# Mutating a nanobody against a bacterial lipoyl-binding domain-containing protein

The target, a bacterial lipoyl-binding domain-containing protein: MAHVIVMPRLGQTMEVGEIVEWLKAEGDKVQKGELLMNVQTDKSTLEVESDFTGVLYKILATPEDGEIECFEPIGIIAEPGEVVDVEQVLAEFGKK

The starting nanobody, numbered sequentially along its chain: EVQLVESGGGLVQAGGSLRLSCVASGISLSRSSQAWYRQPPGNERDWVATIFRVLPVQADSVKGRFTVSRDNAKNTLYLQMNSLEPEDTATYYCWDKAKKIWGQGTLVTVSS

A model of the two together, with the target as the first chain:
């Protein structure tokens, strides 16, 4: 089952964040709790852990994208060996 | 104050086209995702399309006929509706997912 990674809200007043860097690459195995990326807020750069175990299937946002609203899709974690239809996953995510 | 204002609705014959606009103020659309929903008379509000930062997606019932797009310079969301059918008759609403706000809606009536 594929999981959408969103720009996390790392503080009560945070509305946007910027991806500083991904600490994993597409295809890497990821465990829940592993460091996944660094995000710049208005106050500091924070390390963000994965909420899911699986494979980092797709990166949807990079440092070149600048400011991104919280809860925007920025990546996808999938089961090992799973082939993901990214449009379908995002269509289901976007209904909500 | 954040506002979304839809326009472009009206009466059109089946097979025709309309383009809806949703002008945003108080937010920048380019940093987030927006959606179009529609509410047919006497029915619940249904998802039509979403434009994520990375790509647009559409409901199966409108795929190939409707296109969602965004003009970041004008801070405006669009819905191009082609090959309209009477079943597309509804009030169309734009929605910003980040701020969780709705527009006031624009009515589209498709006659046979």
């Amino acid at each position: 089952m594929a999981h959408v990674i969103v720009m996390p809200r790392l503080g009560q007043t945070m509305e946007v964040g910027e991806i500083v860097e991904w600490l994993k690459a597409e295809g890497d195995k990821v465990q829940k709790g592993e460091l996944l990326m660094n995000v710049q807020t208005d106050k500091s750069t924070l390390e963000v852990e994965s909420d899911f175990t699986g494979v980092l299937y797709k990166i949807l946002a990079t440092p070149e994208d600048g400011e991104i609203e919280c809860f925007e899709p920025i990546g996808i974690i999938a089961e090992p060996g799973e082939v993901v239809d990214v449009e379908q996953v995002l269509a289901e995510f976007g209904k909500k | 104050e954040v506002q979304l204002v839809e326009s472009g609705g009206g009466l059109v014959q089946a097979g025709g086209s309309l383009r809806l606009s949703c002008v945003a103020s108080g937010i920048s659309l380019s940093r987030s995702s927006q959606a179009w929903y529609r509410q047919p008379p006497g029915n619940e509000r249904d998802w039509v399309a979403t434009i994520f930062r990375v790509l647009p997606v559409q409901a199966d019932s409108v795929k190939g006929r409707f296109t969602v797009s965004r003009d970041n310079a004008k801070n405006t969301l669009y819905l191009q509706m082609n090959s309209l059918e009477p079943e597309d008759t509804a009030t169309y609403y734009c929605w910003d997912k980040a701020k969780k706000i709705w527009g006031q809606g624009t009515l589209v009536t498709v006659s046979s």

All structures and binding outcomes here were predicted by computation, and none was measured.

## L to I at position 55, K to R at position 97

The first design mutated CDR2 and CDR3 together, and predicted affinity rose sharply. Binder K97 had only grazed the target, whereas R97 formed a salt bridge with target E72, hydrogen-bonded to the F71 backbone and lay against F93. Arginine's broad guanidinium group is well suited to serving an acid and a backbone carbonyl at once. Binder I55 kept the leucine's contact with target L90 and added L60. Either mutation could have driven the gain, and both entered the new incumbent.

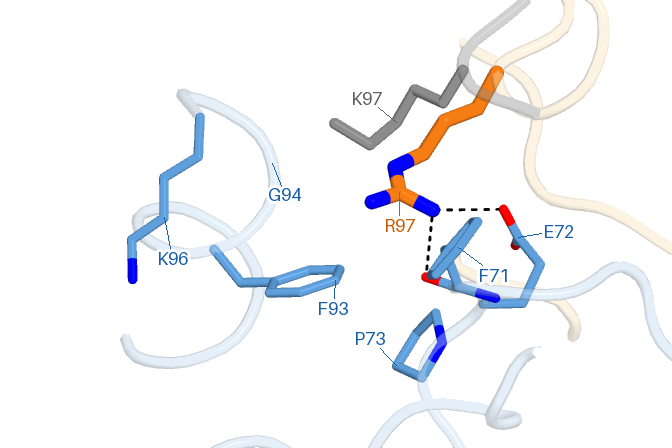
K to R at position 97 near target F71, E72 and F93, with the old side chain gray, the new one orange and target residues blue. In every panel, a dashed line is a polar contact in that particular model; the text goes by what most predictions agree on, which may be fewer bonds.

## S to P at position 33, R to Q at position 97

With these CDR1 and CDR3 mutations, predicted affinity fell steeply. Binder S33 had hydrogen-bonded to target E72 through backbone and side chain. Proline, lacking an amide hydrogen and a hydroxyl, merely rested against F71 and E72. The neutral Q97 touched target F71 but lost the salt bridge to E72. The pose shifted, and binder R31 let go of target E67. Both mutations removed partners of E72, so the blame could not be divided.

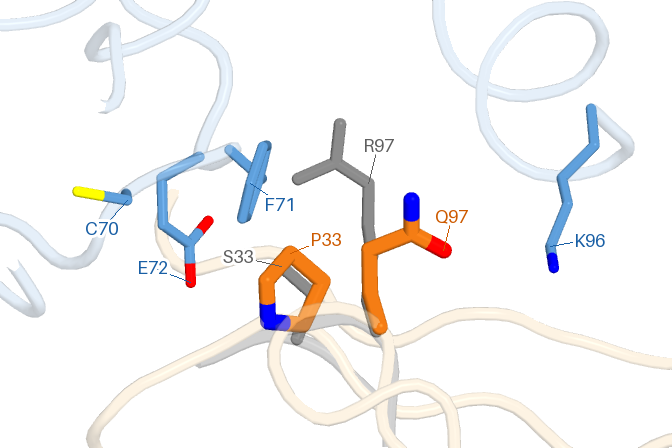
S to P at position 33 and R to Q at position 97 near target F71 and E72, with the old binder laid onto the new pose.

## S to N at position 33

This lone CDR1 mutation brought a large fall in predicted affinity. Asparagine can donate hydrogen bonds, yet binder N33 only brushed target E72, and R97 lost its bond to the target's F71 backbone. Taken with the proline, this suggested that the site needed serine's short reach and hydroxyl, with polarity alone being insufficient.

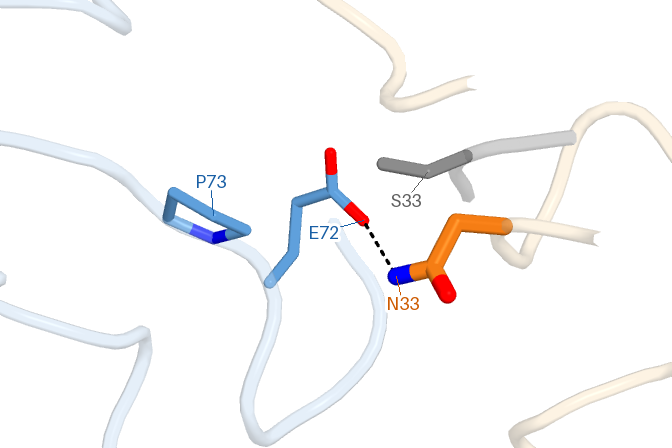
S to N at position 33 beside target E72 and P73.

## R to H at position 97, A to Q at position 98

Predicted affinity dropped heavily when these CDR3 neighbours were mutated together. Binder R97 had engaged target F71, E72 and F93, and A98 had rested on E69. The mutant could not be placed reliably, so its contacts could not be read. A shorter, largely uncharged histidine was plausibly a poor partner for E72, though the bulkier glutamine may also have mattered.

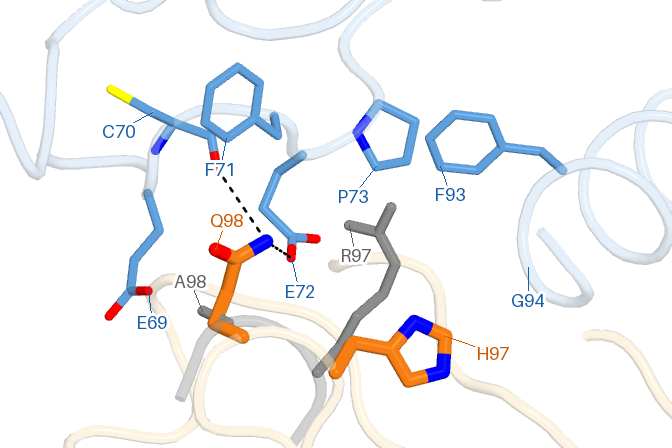
R to H at position 97 and A to Q at position 98, with target E69, F71, E72 and F93.

## S to R at position 30, R to K at position 53

For this pairing of CDR1 and CDR2 mutations, predicted affinity fell a long way. Binder R53 had made a salt bridge with target D65 and hydrogen bonds to the backbone of L60 and P73. K53 lost these, hydrogen-bonding instead to the D65 backbone and to E72. Binder R30 only skimmed D65, from a position that had made no lasting contact. Extra positive charge evidently did not guarantee a gain against this acidic surface.

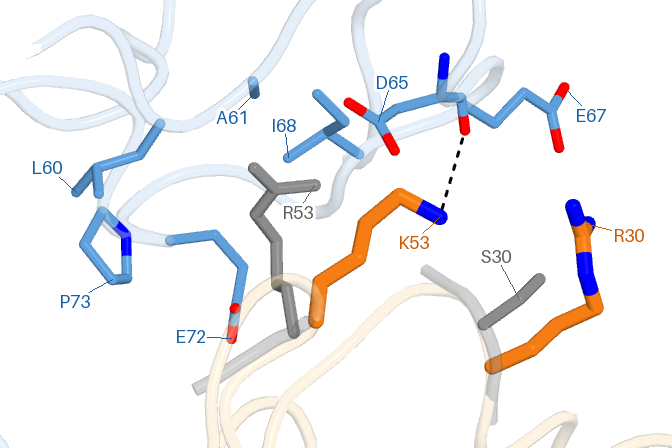
S to R at position 30 and R to K at position 53 near target L60, D65, I68 and E72.

## S to N at position 32, I to R at position 55

Here too CDR1 and CDR2 were mutated together, and predicted affinity ended far below the incumbent's. Binder N32 leaned on target E69, which the serine had scarcely reached. R55 kept the isoleucine's contact with target L90 but lost L60, and binder R53 lost its hold on target L60 and A61. A charge beside these leucines was probably unwelcome, although its effect was not separated from that of N32.

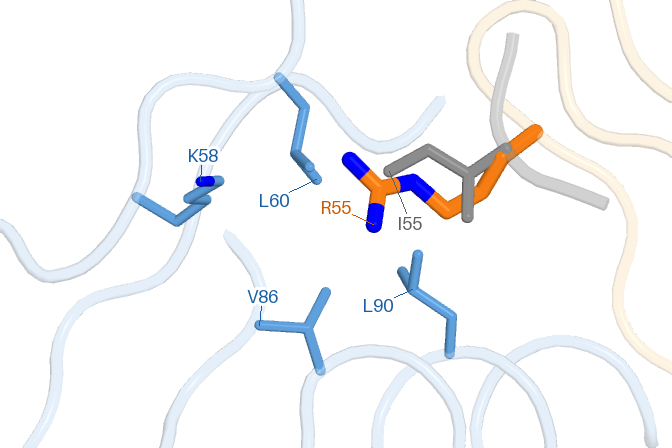
I to R at position 55 near target L60, V86 and L90.

## S to I at position 32

This CDR1 mutation was enough for a large fall in predicted affinity. Binder S32 had made only glancing contact with target E69 and E72, and with isoleucine no dependable complex emerged. Since asparagine had also appeared in a much weaker model, the position may have had little room for anything larger than serine.

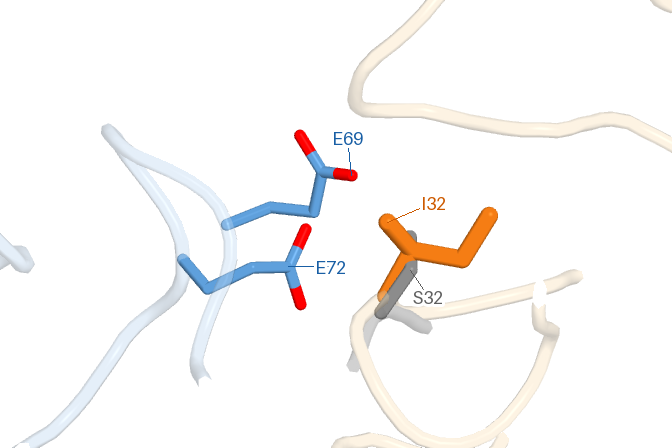
S to I at position 32 beside target E69 and E72.

## S to A at position 30

Removing this CDR1 hydroxyl left predicted affinity essentially unchanged. Neither binder S30 nor A30 touched the target consistently, so there was apparently little to lose or gain. The incumbent kept its serine.

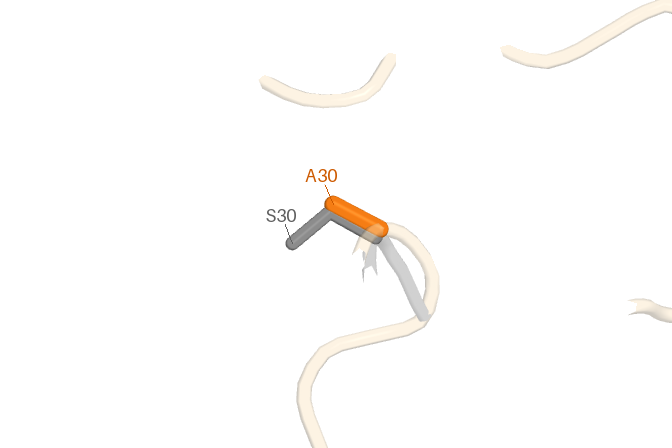
S to A at position 30, with no target residue close enough to draw.

## P to G at position 56

Predicted affinity rose with this CDR2 mutation, and the design became the incumbent. Both proline and glycine only grazed target E87. Nearby, binder R53 traded its hydrogen bond to the target's L60 backbone for simple contact with that residue and lost A61, while binder F52 lost target G94. These changes did not explain the gain, though glycine's backbone freedom may have let the loop settle more comfortably.

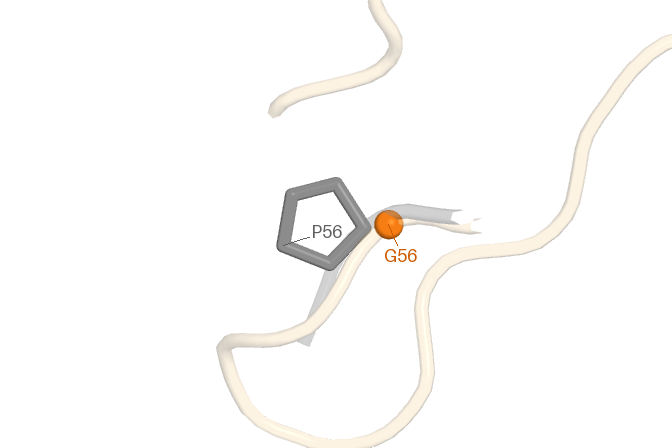
P to G at position 56, with no target residue near enough to show.

## S to I at position 28, V to T at position 54

Mutating these CDR1 and CDR2 positions produced a rise in predicted affinity, and both mutations were carried forward. In the incumbent and the mutant alike, neither binder position held a persistent contact with the target. The contacts therefore offered no explanation, and neither mutation could be credited alone.

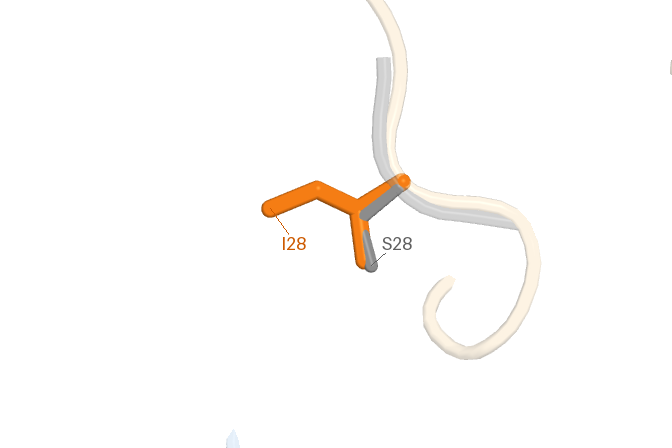
S to I at position 28, with no target residue within drawing distance.

## R to Y at position 31, F to M at position 52

These CDR1 and CDR2 mutations sent predicted affinity sharply down. Binder Y31 preserved the main-chain hydrogen bond with target E69, but replaced the salt bridge to E67 with a neutral hydrogen bond. M52 covered target P73, L90 and F93, as the phenylalanine had, and added G94. The lost charge, the exchange of a rigid ring for a flexible chain, or both could have been responsible.

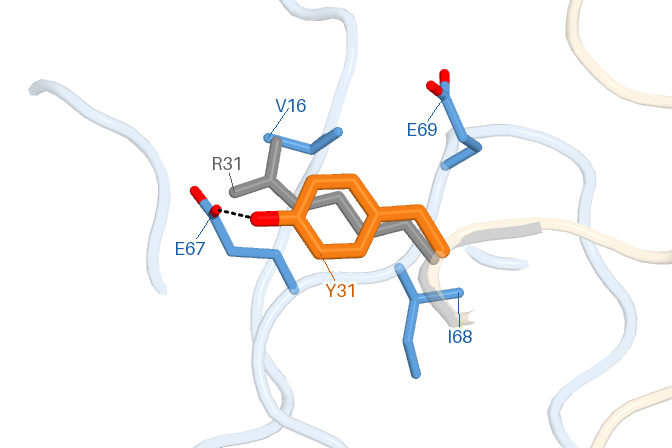
R to Y at position 31 near target V16, E67 and E69.

## R to W at position 31, R to N at position 53

Replacing these arginines in CDR1 and CDR2 led to a large fall in predicted affinity. Binder W31 lay against target V16 and E67 and kept the main-chain bond to E69. N53 hydrogen-bonded to target D65 and the L60 backbone but no longer reached I68. The salt bridges to E67 and D65 were gone, and the neutral contacts apparently did not compensate.

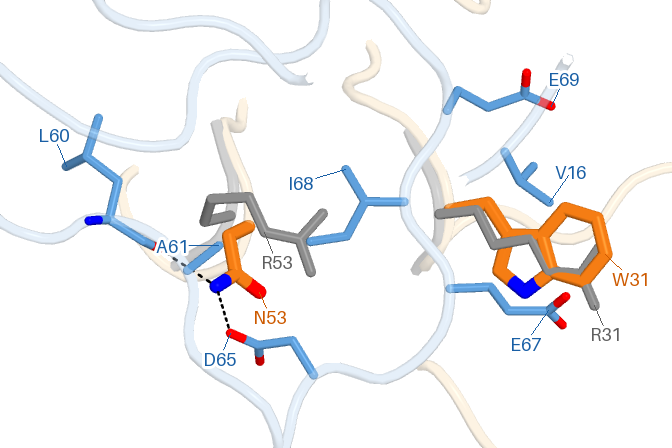
R to W at position 31 and R to N at position 53 near target V16, L60, D65 and E67.

## R to K at position 97, A to F at position 98

Predicted affinity fell with this CDR3 pair. Binder K97 retained the salt bridge to target E72 but lost the F71 backbone bond and the contact with F93. F98 added target E15 to the alanine's contact with E69, while neighbouring binder K99 lost its salt bridges to those same glutamates. The ring may have displaced K99, and lysine reproduced only part of arginine's role.

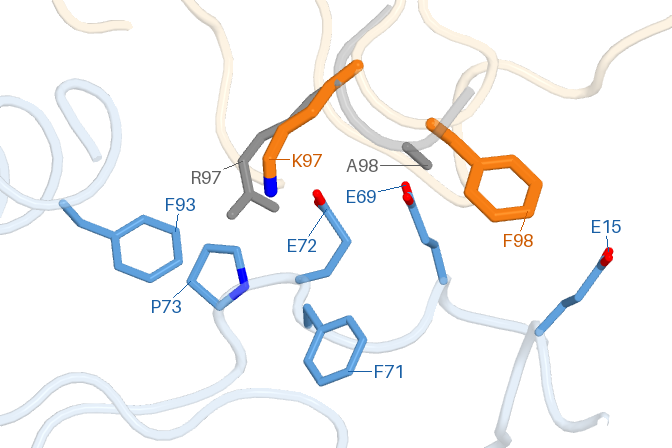
R to K at position 97 and A to F at position 98 near target E15, E69, E72 and F93.

## G to N at position 56

On its own, this CDR2 mutation made predicted affinity fall. Binder N56 was as marginal to target E87 as the glycine had been, but binder R53 lost contact with target I68. With glycine now favored over both proline and asparagine, the position seemed to act through loop conformation.

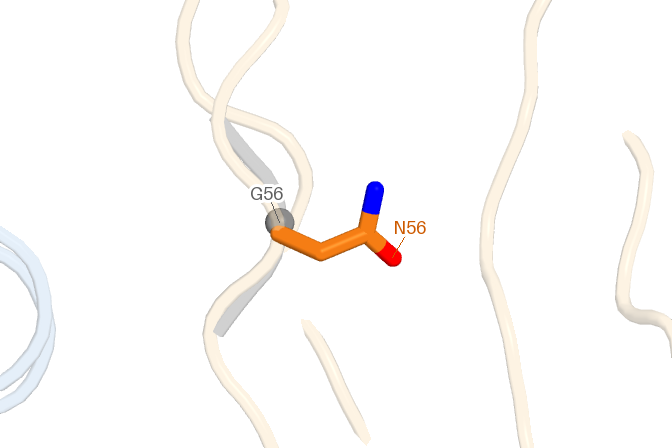
G to N at position 56, with no target residue close enough to appear.

## R to K at position 31, G to Y at position 56

A steep fall in predicted affinity followed these CDR1 and CDR2 mutations. Binder K31 preserved the salt bridge to target E67 and the main-chain bond to E69. Y56 found no stable partner, and binder R53 lost contact with target L60. The earlier results at position 56 made the loss of glycine the likelier cause, but lysine was not tested alone.

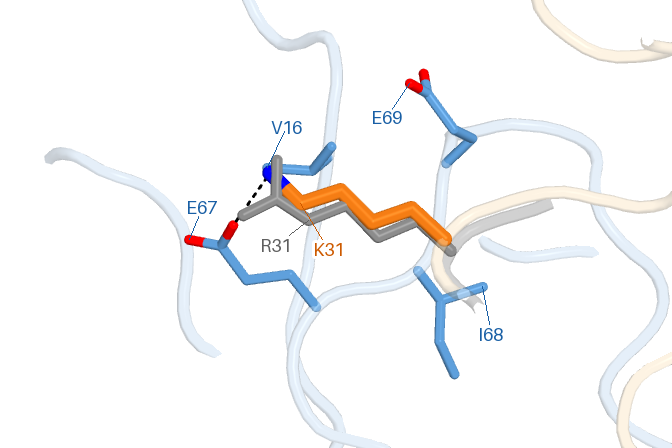
R to K at position 31 beside target V16, E67 and E69.

## R to K at position 53, V to I at position 57

Two conservative CDR2 mutations together gave a fall in predicted affinity. This time binder K53 kept the salt bridge to target D65 and hydrogen-bonded to the L60 backbone, though it lost I68. I57 added target L90 to the valine's contacts with E87 and A91. Meanwhile binder I55 lost L90 and F52 lost target F93, suggesting that the larger side chain at 57 may have gained contact at its neighbours' expense.

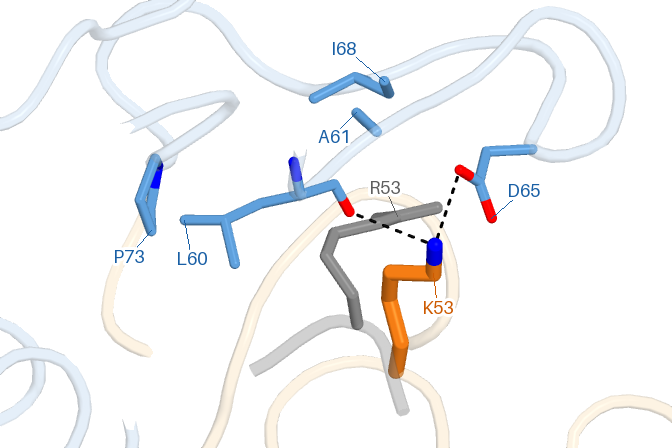
R to K at position 53 near target L60, D65 and I68.

## R to F at position 31, R to L at position 97

With hydrophobic residues at these CDR1 and CDR3 positions, predicted affinity fell. Binder F31 rested on target V16 and E67 and kept the main-chain bond to E69, but gave up the salt bridge. L97 made none of the arginine's contacts. Binder R53 left target I68 and formed a salt bridge with E72, which may have cushioned the loss of R97.

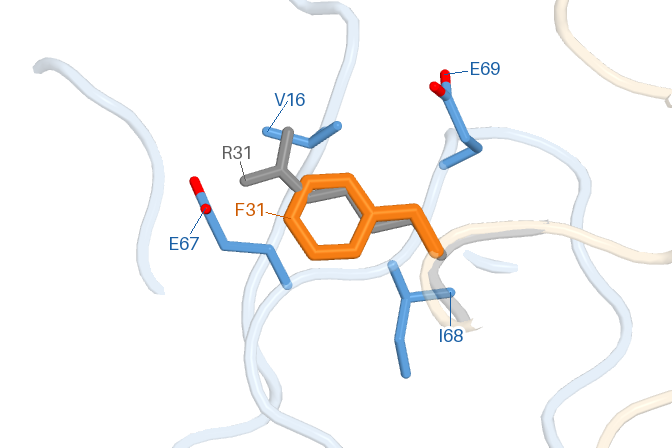
R to F at position 31 near target V16, E67 and E69.

## The resulting nanobody and what the target wants

The best design was the one formed by S to I at position 28 and V to T at position 54, which also carried I55, G56 and R97. Its interface was modelled with confidence, and its predicted affinity was far above that of the start.

Its sequence: EVQLVESGGGLVQAGGSLRLSCVASGIILSRSSQAWYRQPPGNERDWVATIFRTIGVQADSVKGRFTVSRDNAKNTLYLQMNSLEPEDTATYYCWDRAKKIWGQGTLVTVSS

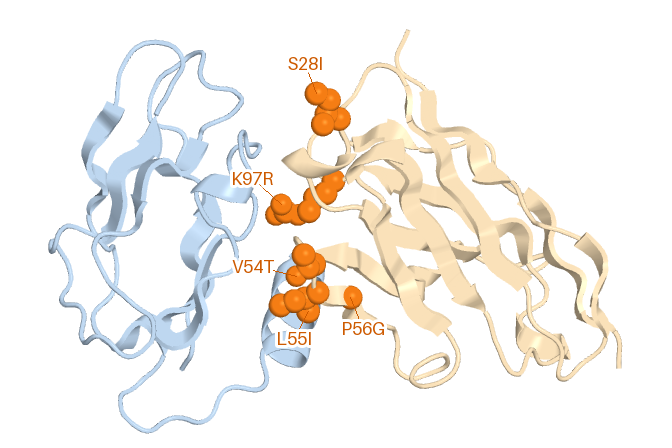
The whole final complex, with the target pale blue, the binder pale orange and side chains that differ from the start as orange spheres.

The predictions favored well-placed positive charges against the target's acids: binder R31 at E67, R53 at D65, R97 at E72, and K99 at E15 and E69. Arginine at 97 also reached the target's F71 backbone and F93. Every design replacing one of these arginines fared worse, even with lysine, although each carried a second mutation.

On the target's hydrophobic patch, the models favored binder F52 against P73, L90 and F93, I55 against L90, and V57 beside E87 and A91. Elsewhere they favored small binder residues: serine at 33 to hydrogen-bond with target E72, serine at 32, glycine at 56 and, less certainly, alanine at 98. Binder I28 and T54 helped as a pair, for no visible reason.

The clearest things to avoid, by these predictions, were larger side chains at binder positions 32, 33 and 56. With weaker evidence, the models also argued against a charge at 55, extra bulk at 57 or 98, and trading salt bridges for hydrophobic contact.